Mutating a minibinder against an ASCH/PUA domain protein

The target is an ASCH/PUA domain-containing protein from Bacilli: MTIHELKILPEYYRAIIKGRKTFEVRKNDRNFKVGDCLILKEFKDEKYTGWKITVEVTYITDYEQKEEYVVMGIRLLKNTVHEWE

The starting minibinder has 94 residues: DDDIEFKFLELLKDKMEKVKKKHPGATVRARIIETDKNGKFTGIFTFIFVKGNKFVRLKDKSKYTSSSDEDIAKVYDEGRKLLKKFIKEVDALQ

The binder's first strand pairs with the target's backbone at T80, H82 and W84. Its first helix lies against target W51, H82 and W84 and a helical patch formed by target R14, I17 and K18. All structures and binding effects here are computed estimates that experiments would have to confirm.

Each step mutates the incumbent, the best design so far, and is compared with it. Only improvements carry forward. Residues belong to the binder unless marked as the target's.

Our model suggests that E10D/K13G enhances recognition of the target. In the first helix, E10 has no steady partner, whereas the shorter D10 forms a salt bridge with target R14. G13 gives up most of the lysine's packing against target T49, W51 and W84. The bridge may outweigh that loss, though neither mutation is tested alone. Both enter the incumbent.

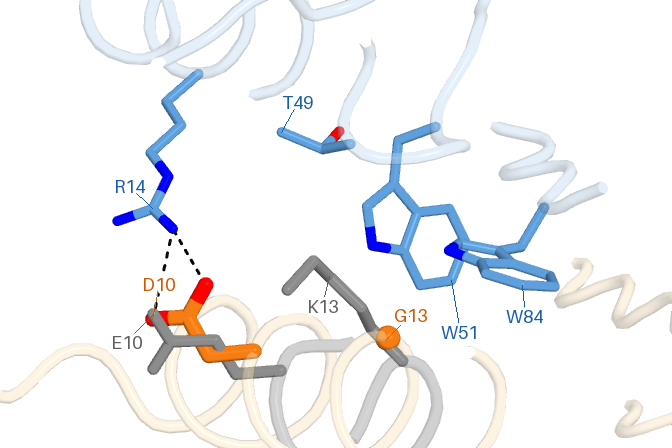
E10D/K13G, with old side chains in gray, new in orange, and target R14, T49, W51 and W84 in blue. Each close-up shows one of several predicted models, with close polar atoms joined by dashes; the discussion ignores those that don't recur across predictions.

For M16V/E17N, predicted binding to the target is lower. Helix position 16 still meets target W84, and N17 rests on that ring where E17 only grazes it and target K47. These contacts do not explain the decline, and the incumbent stays.

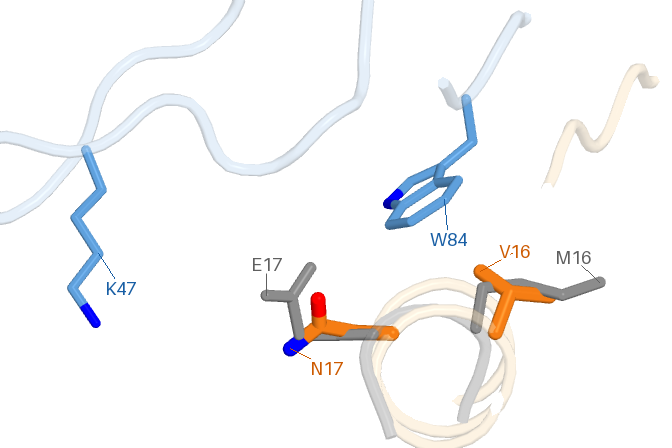
M16V/E17N beside target K47 and W84.

The modeled interface after R31H is plausibly as stable as before. On the first strand, arginine lies against target V81 and forms a salt bridge with target E83, while histidine simply packs against the latter. The bridge seems dispensable, but without a gain R31 remains.

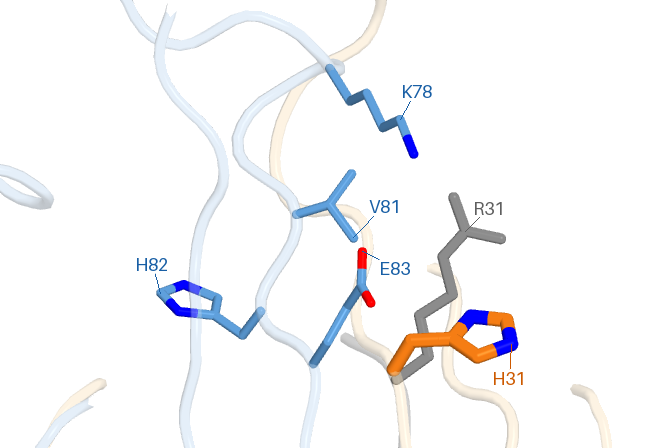
R31H with target K78, V81, H82 and E83.

What is modeled next is G13I/A30M, and it appears to leave binding about the same. Both larger side chains settle against target W51 and W84, and position 30 keeps its backbone hydrogen bond. Farther along the strand, E34 loses its packing against target H82, and T35 trades hydrogen bonding with target T80 for target N79. Gains and losses may cancel, and the pair is dropped.

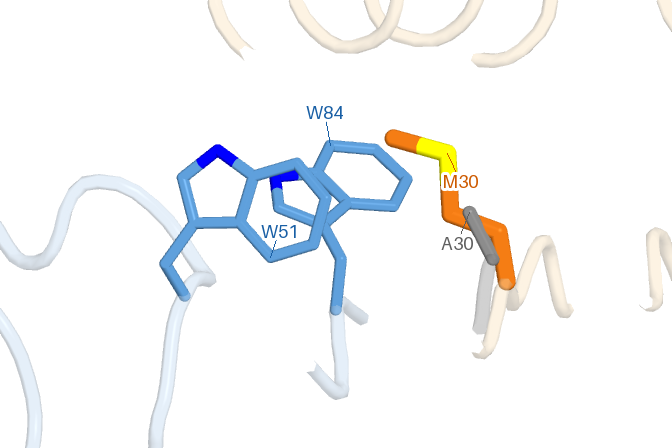
A30M beside target W51 and W84.

Our model suggests that L12V improves recognition of the target. Both leucine and valine touch target W51 from the helix, and T35 gains packing against target T80. The smaller hydrophobic group may let the partners settle together more comfortably. V12 joins the incumbent.

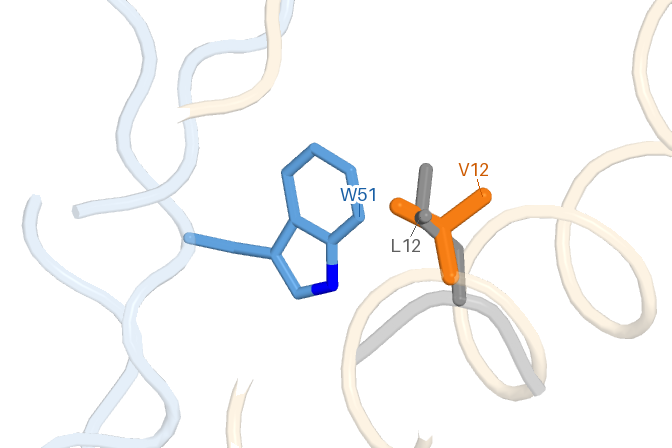
L12V next to target W51.

For F6W/A30K, predicted binding is much lower. In the incumbent, F6 lies against target R14, I17 and K18, and A30 pairs with the backbone of target W84. The variant cannot be placed reliably, so its contacts are unknown. Either the larger ring or the new charge could be responsible.

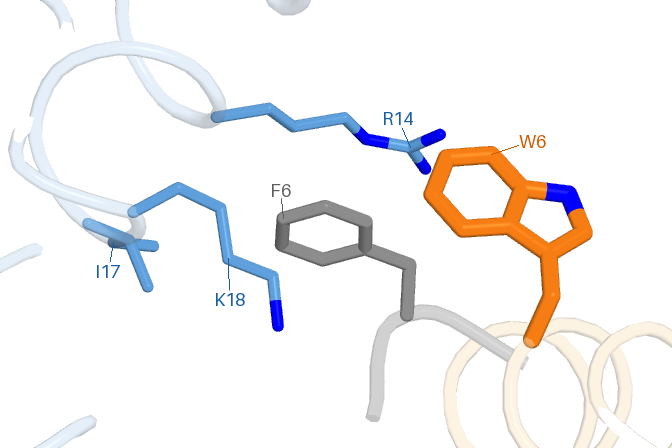
F6W laid onto the incumbent's pose, with target R14, I17 and K18.

The interface after A30R is predicted to be far less stable, with no dependable arrangement of the complex. Since methionine is accommodated here alongside G13I, size alone is an unlikely cause. A positive charge probably suits the hydrophobic space by target W51 and W84 poorly, which would also fit the lysine variant.

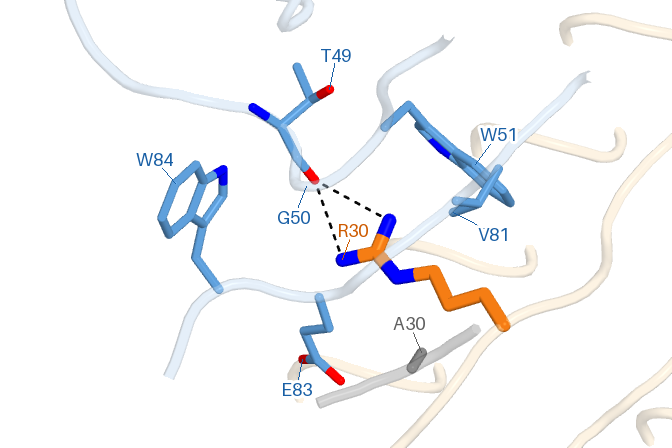
A30R amid target T49, W51, V81, E83 and W84.

This step models L9N/I32T, which appears to impair binding. L9 in the helix and I32 in the strand both pack against target W51 and H82. N9 retains only the tryptophan, while T32 keeps just its backbone bond to the histidine. E34 also loses its hydrogen bond to target H82. Polar replacements seem to cover these rings less well.

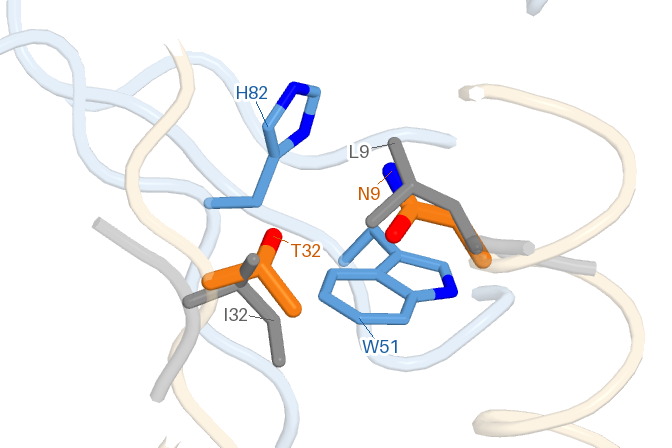
L9N/I32T with target W51 and H82.

Our model suggests that T35I/D36Y greatly hinders recognition of the target. On the incumbent's strand, T35 hydrogen-bonds to target T80, and D36 brushes target K78 and N79. Isoleucine removes a hydroxyl and tyrosine adds bulk, but the variant's placement is too uncertain to show which matters.

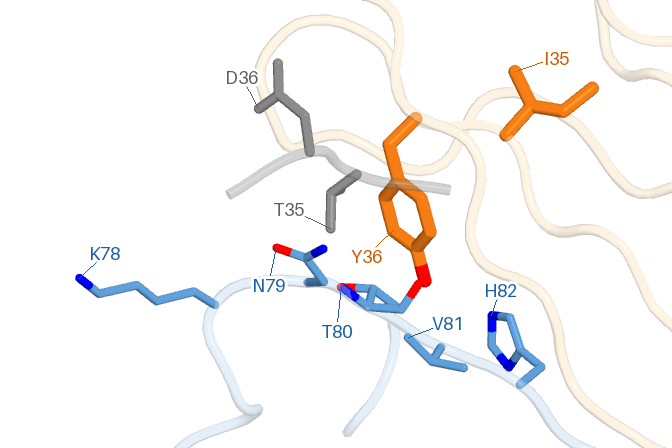
T35I/D36Y laid onto the incumbent's pose, along target K78 through H82.

For K37R, predicted binding is steady. Lysine skims target K78 and N79, and arginine skims only the former, while R29 gains a salt bridge with target E85. Keeping the charge at this peripheral strand position seems to matter little to the interface, and K37 stays.

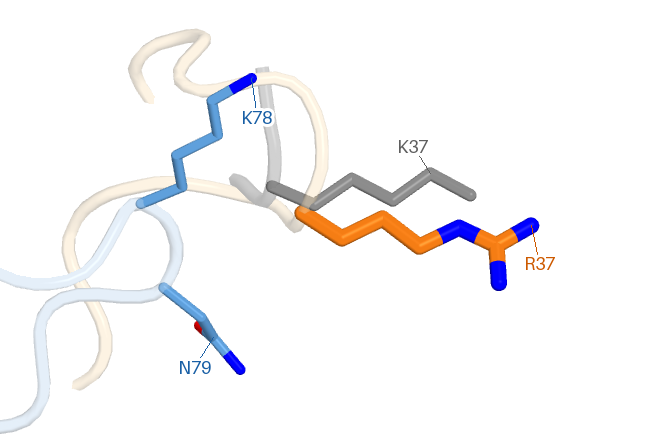
K37R near target K78 and N79.

The modeled interface after F6Y is plausibly much less stable. Phenylalanine touches target R14, I17 and K18, but tyrosine retains only the arginine. Salt bridges from D1 and D10 to target R14, and from D3 to target K18, also disappear. The added hydroxyl may fit poorly against the nonpolar parts of this patch, displacing the surrounding charge pairs.

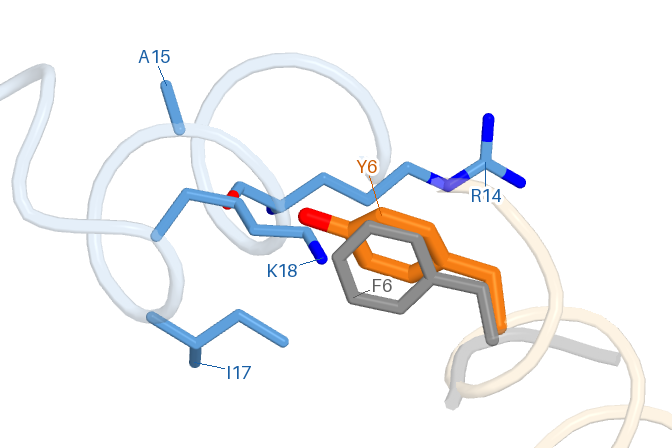
F6Y with target R14, A15, I17 and K18.

What is modeled here is V28R, and it appears to impair binding severely. Valine rests against target W84 from the first strand, while the arginine variant has no trustworthy docked structure. A long, charged side chain probably cannot replace that compact hydrophobic contact.

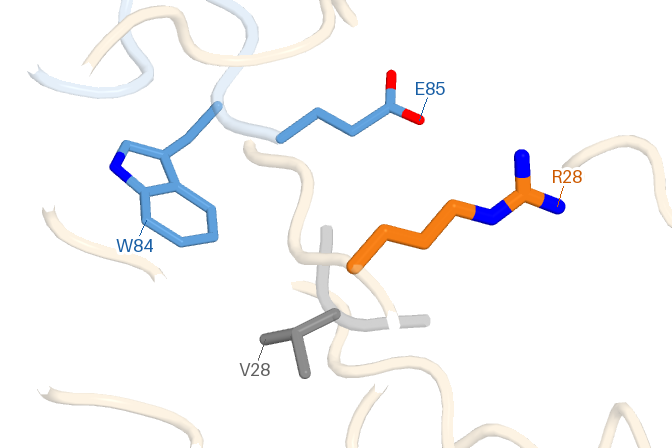
V28R laid onto the incumbent's pose, beside target W84 and E85.

Our model suggests that L9F/V12R strongly hinders recognition. Both helix positions leave target W51: F9 also abandons target H82 and meets target I17, and R12 finds no lasting partner. D2 gains a salt bridge to target R20, but D1 and D3 lose theirs. Bulk, charge or both may shift the helix.

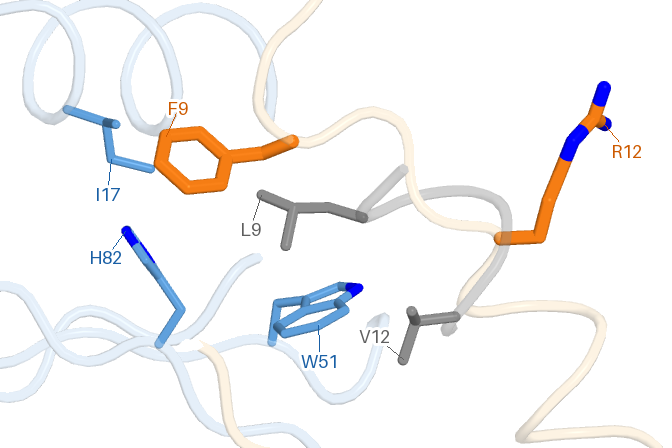
L9F/V12R with target I17, W51 and H82.

For R31E/K37R, predicted binding is lower. Position 31 still touches target V81 but now puts a negative charge near target E83. Because K37R alone changes little, and histidine is tolerated at 31, repulsion between the glutamates is the likely cause.

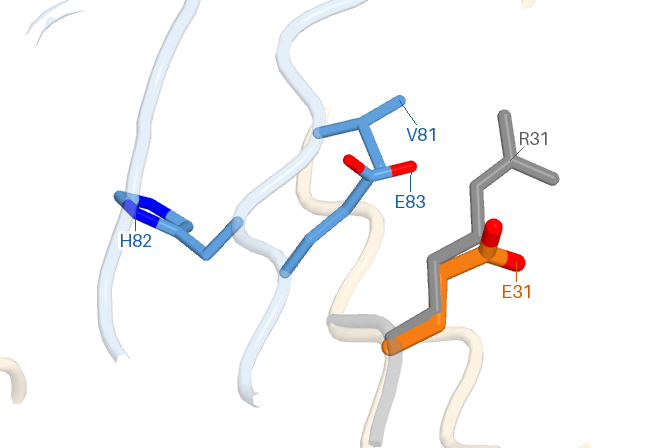
R31E beside target V81, H82 and E83.

The modeled interface after L11E/D60K is plausibly more stable. Neither position, in the first helix and third strand respectively, holds a target contact before or after. Elsewhere, R29 gains a salt bridge to target E85, and I33 and T35 engage target N79 as T35 releases target T80. Any benefit seems indirect, and the contacts do not reveal its source. Both mutations enter the incumbent.

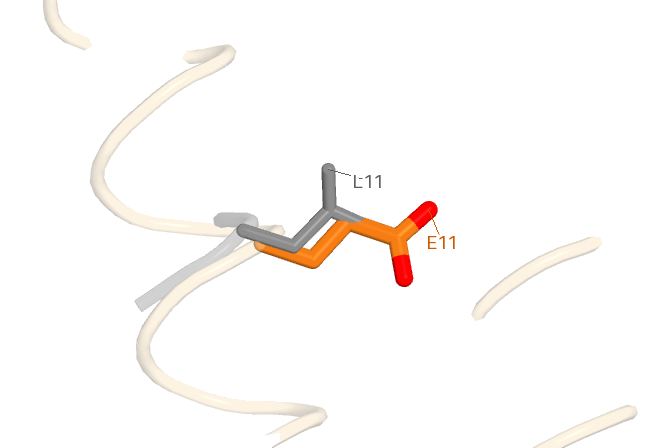
L11E, with no target residue close enough to draw.

This step models E5D/R29E, which appears to impair binding sharply. The shorter D5 loses the helix's salt bridge to target K18 and its hydrogen bond to target H82. On the strand, E29 replaces attraction to target E85 with a like charge. The D1 and D3 bridges vanish too. Either mutation could account for the decline.

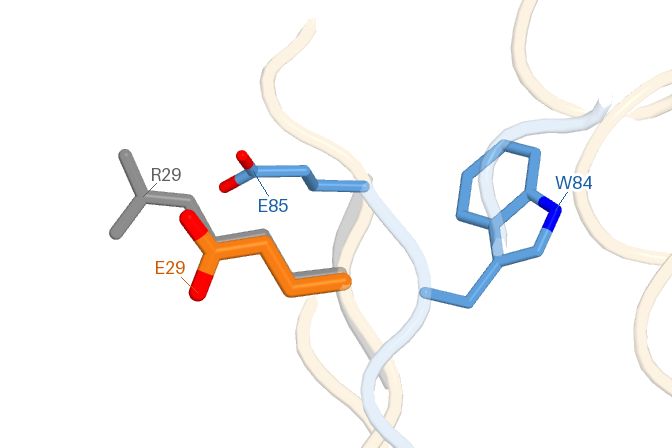
R29E near target W84 and E85.

Our model suggests that G13L/I33L does not appreciably affect recognition. L13 adds packing against target T49 and W51, while L33 meets target N79 and V81 just as isoleucine does. Again, a pair that fills out position 13 brings no net gain, so the incumbent stands.

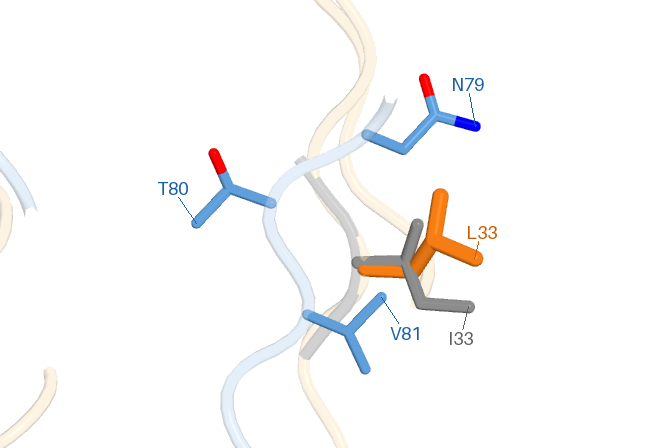
I33L with target N79, T80 and V81.

The best design carries E10D/L11E/L12V/K13G/D60K and is predicted to bind far better than the start, with a confidently modeled interface: DDDIEFKFLDEVGDKMEKVKKKHPGATVRARIIETDKNGKFTGIFTFIFVKGNKFVRLKKKSKYTSSSDEDIAKVYDEGRKLLKKFIKEVDALQ

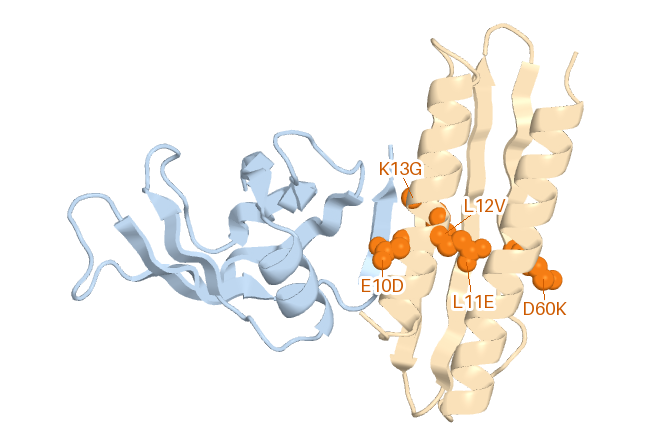
The final complex, with the target pale blue, the binder pale orange and side chains that differ from the start as orange spheres.

The predictions favor a binder that pairs its backbone with the target's strand through positions 30, 32 and 34, and covers target W51, H82 and W84 with hydrophobic side chains: L9, V12, M16, V28 and I32. Valine is preferred to leucine at 12. Against the target's helical patch, they favor phenylalanine at 6, surrounded by acidic D1, D3, E5 and D10 to meet target R14 and K18. Arginines at 29 and 31 complement target E85 and E83, although histidine also serves at 31, and T35 offers a hydrogen bond farther along the strand.

Positions 13, 33 and 37 appear tolerant of the substitutions tried. The predictions argue against tyrosine at 6, arginine at 28 or 30, and acidic residues facing the target's terminal glutamates. With less certainty, because the mutations come in pairs, they also discourage making 9 and 32 polar or introducing bulk and charge at 9 and 12.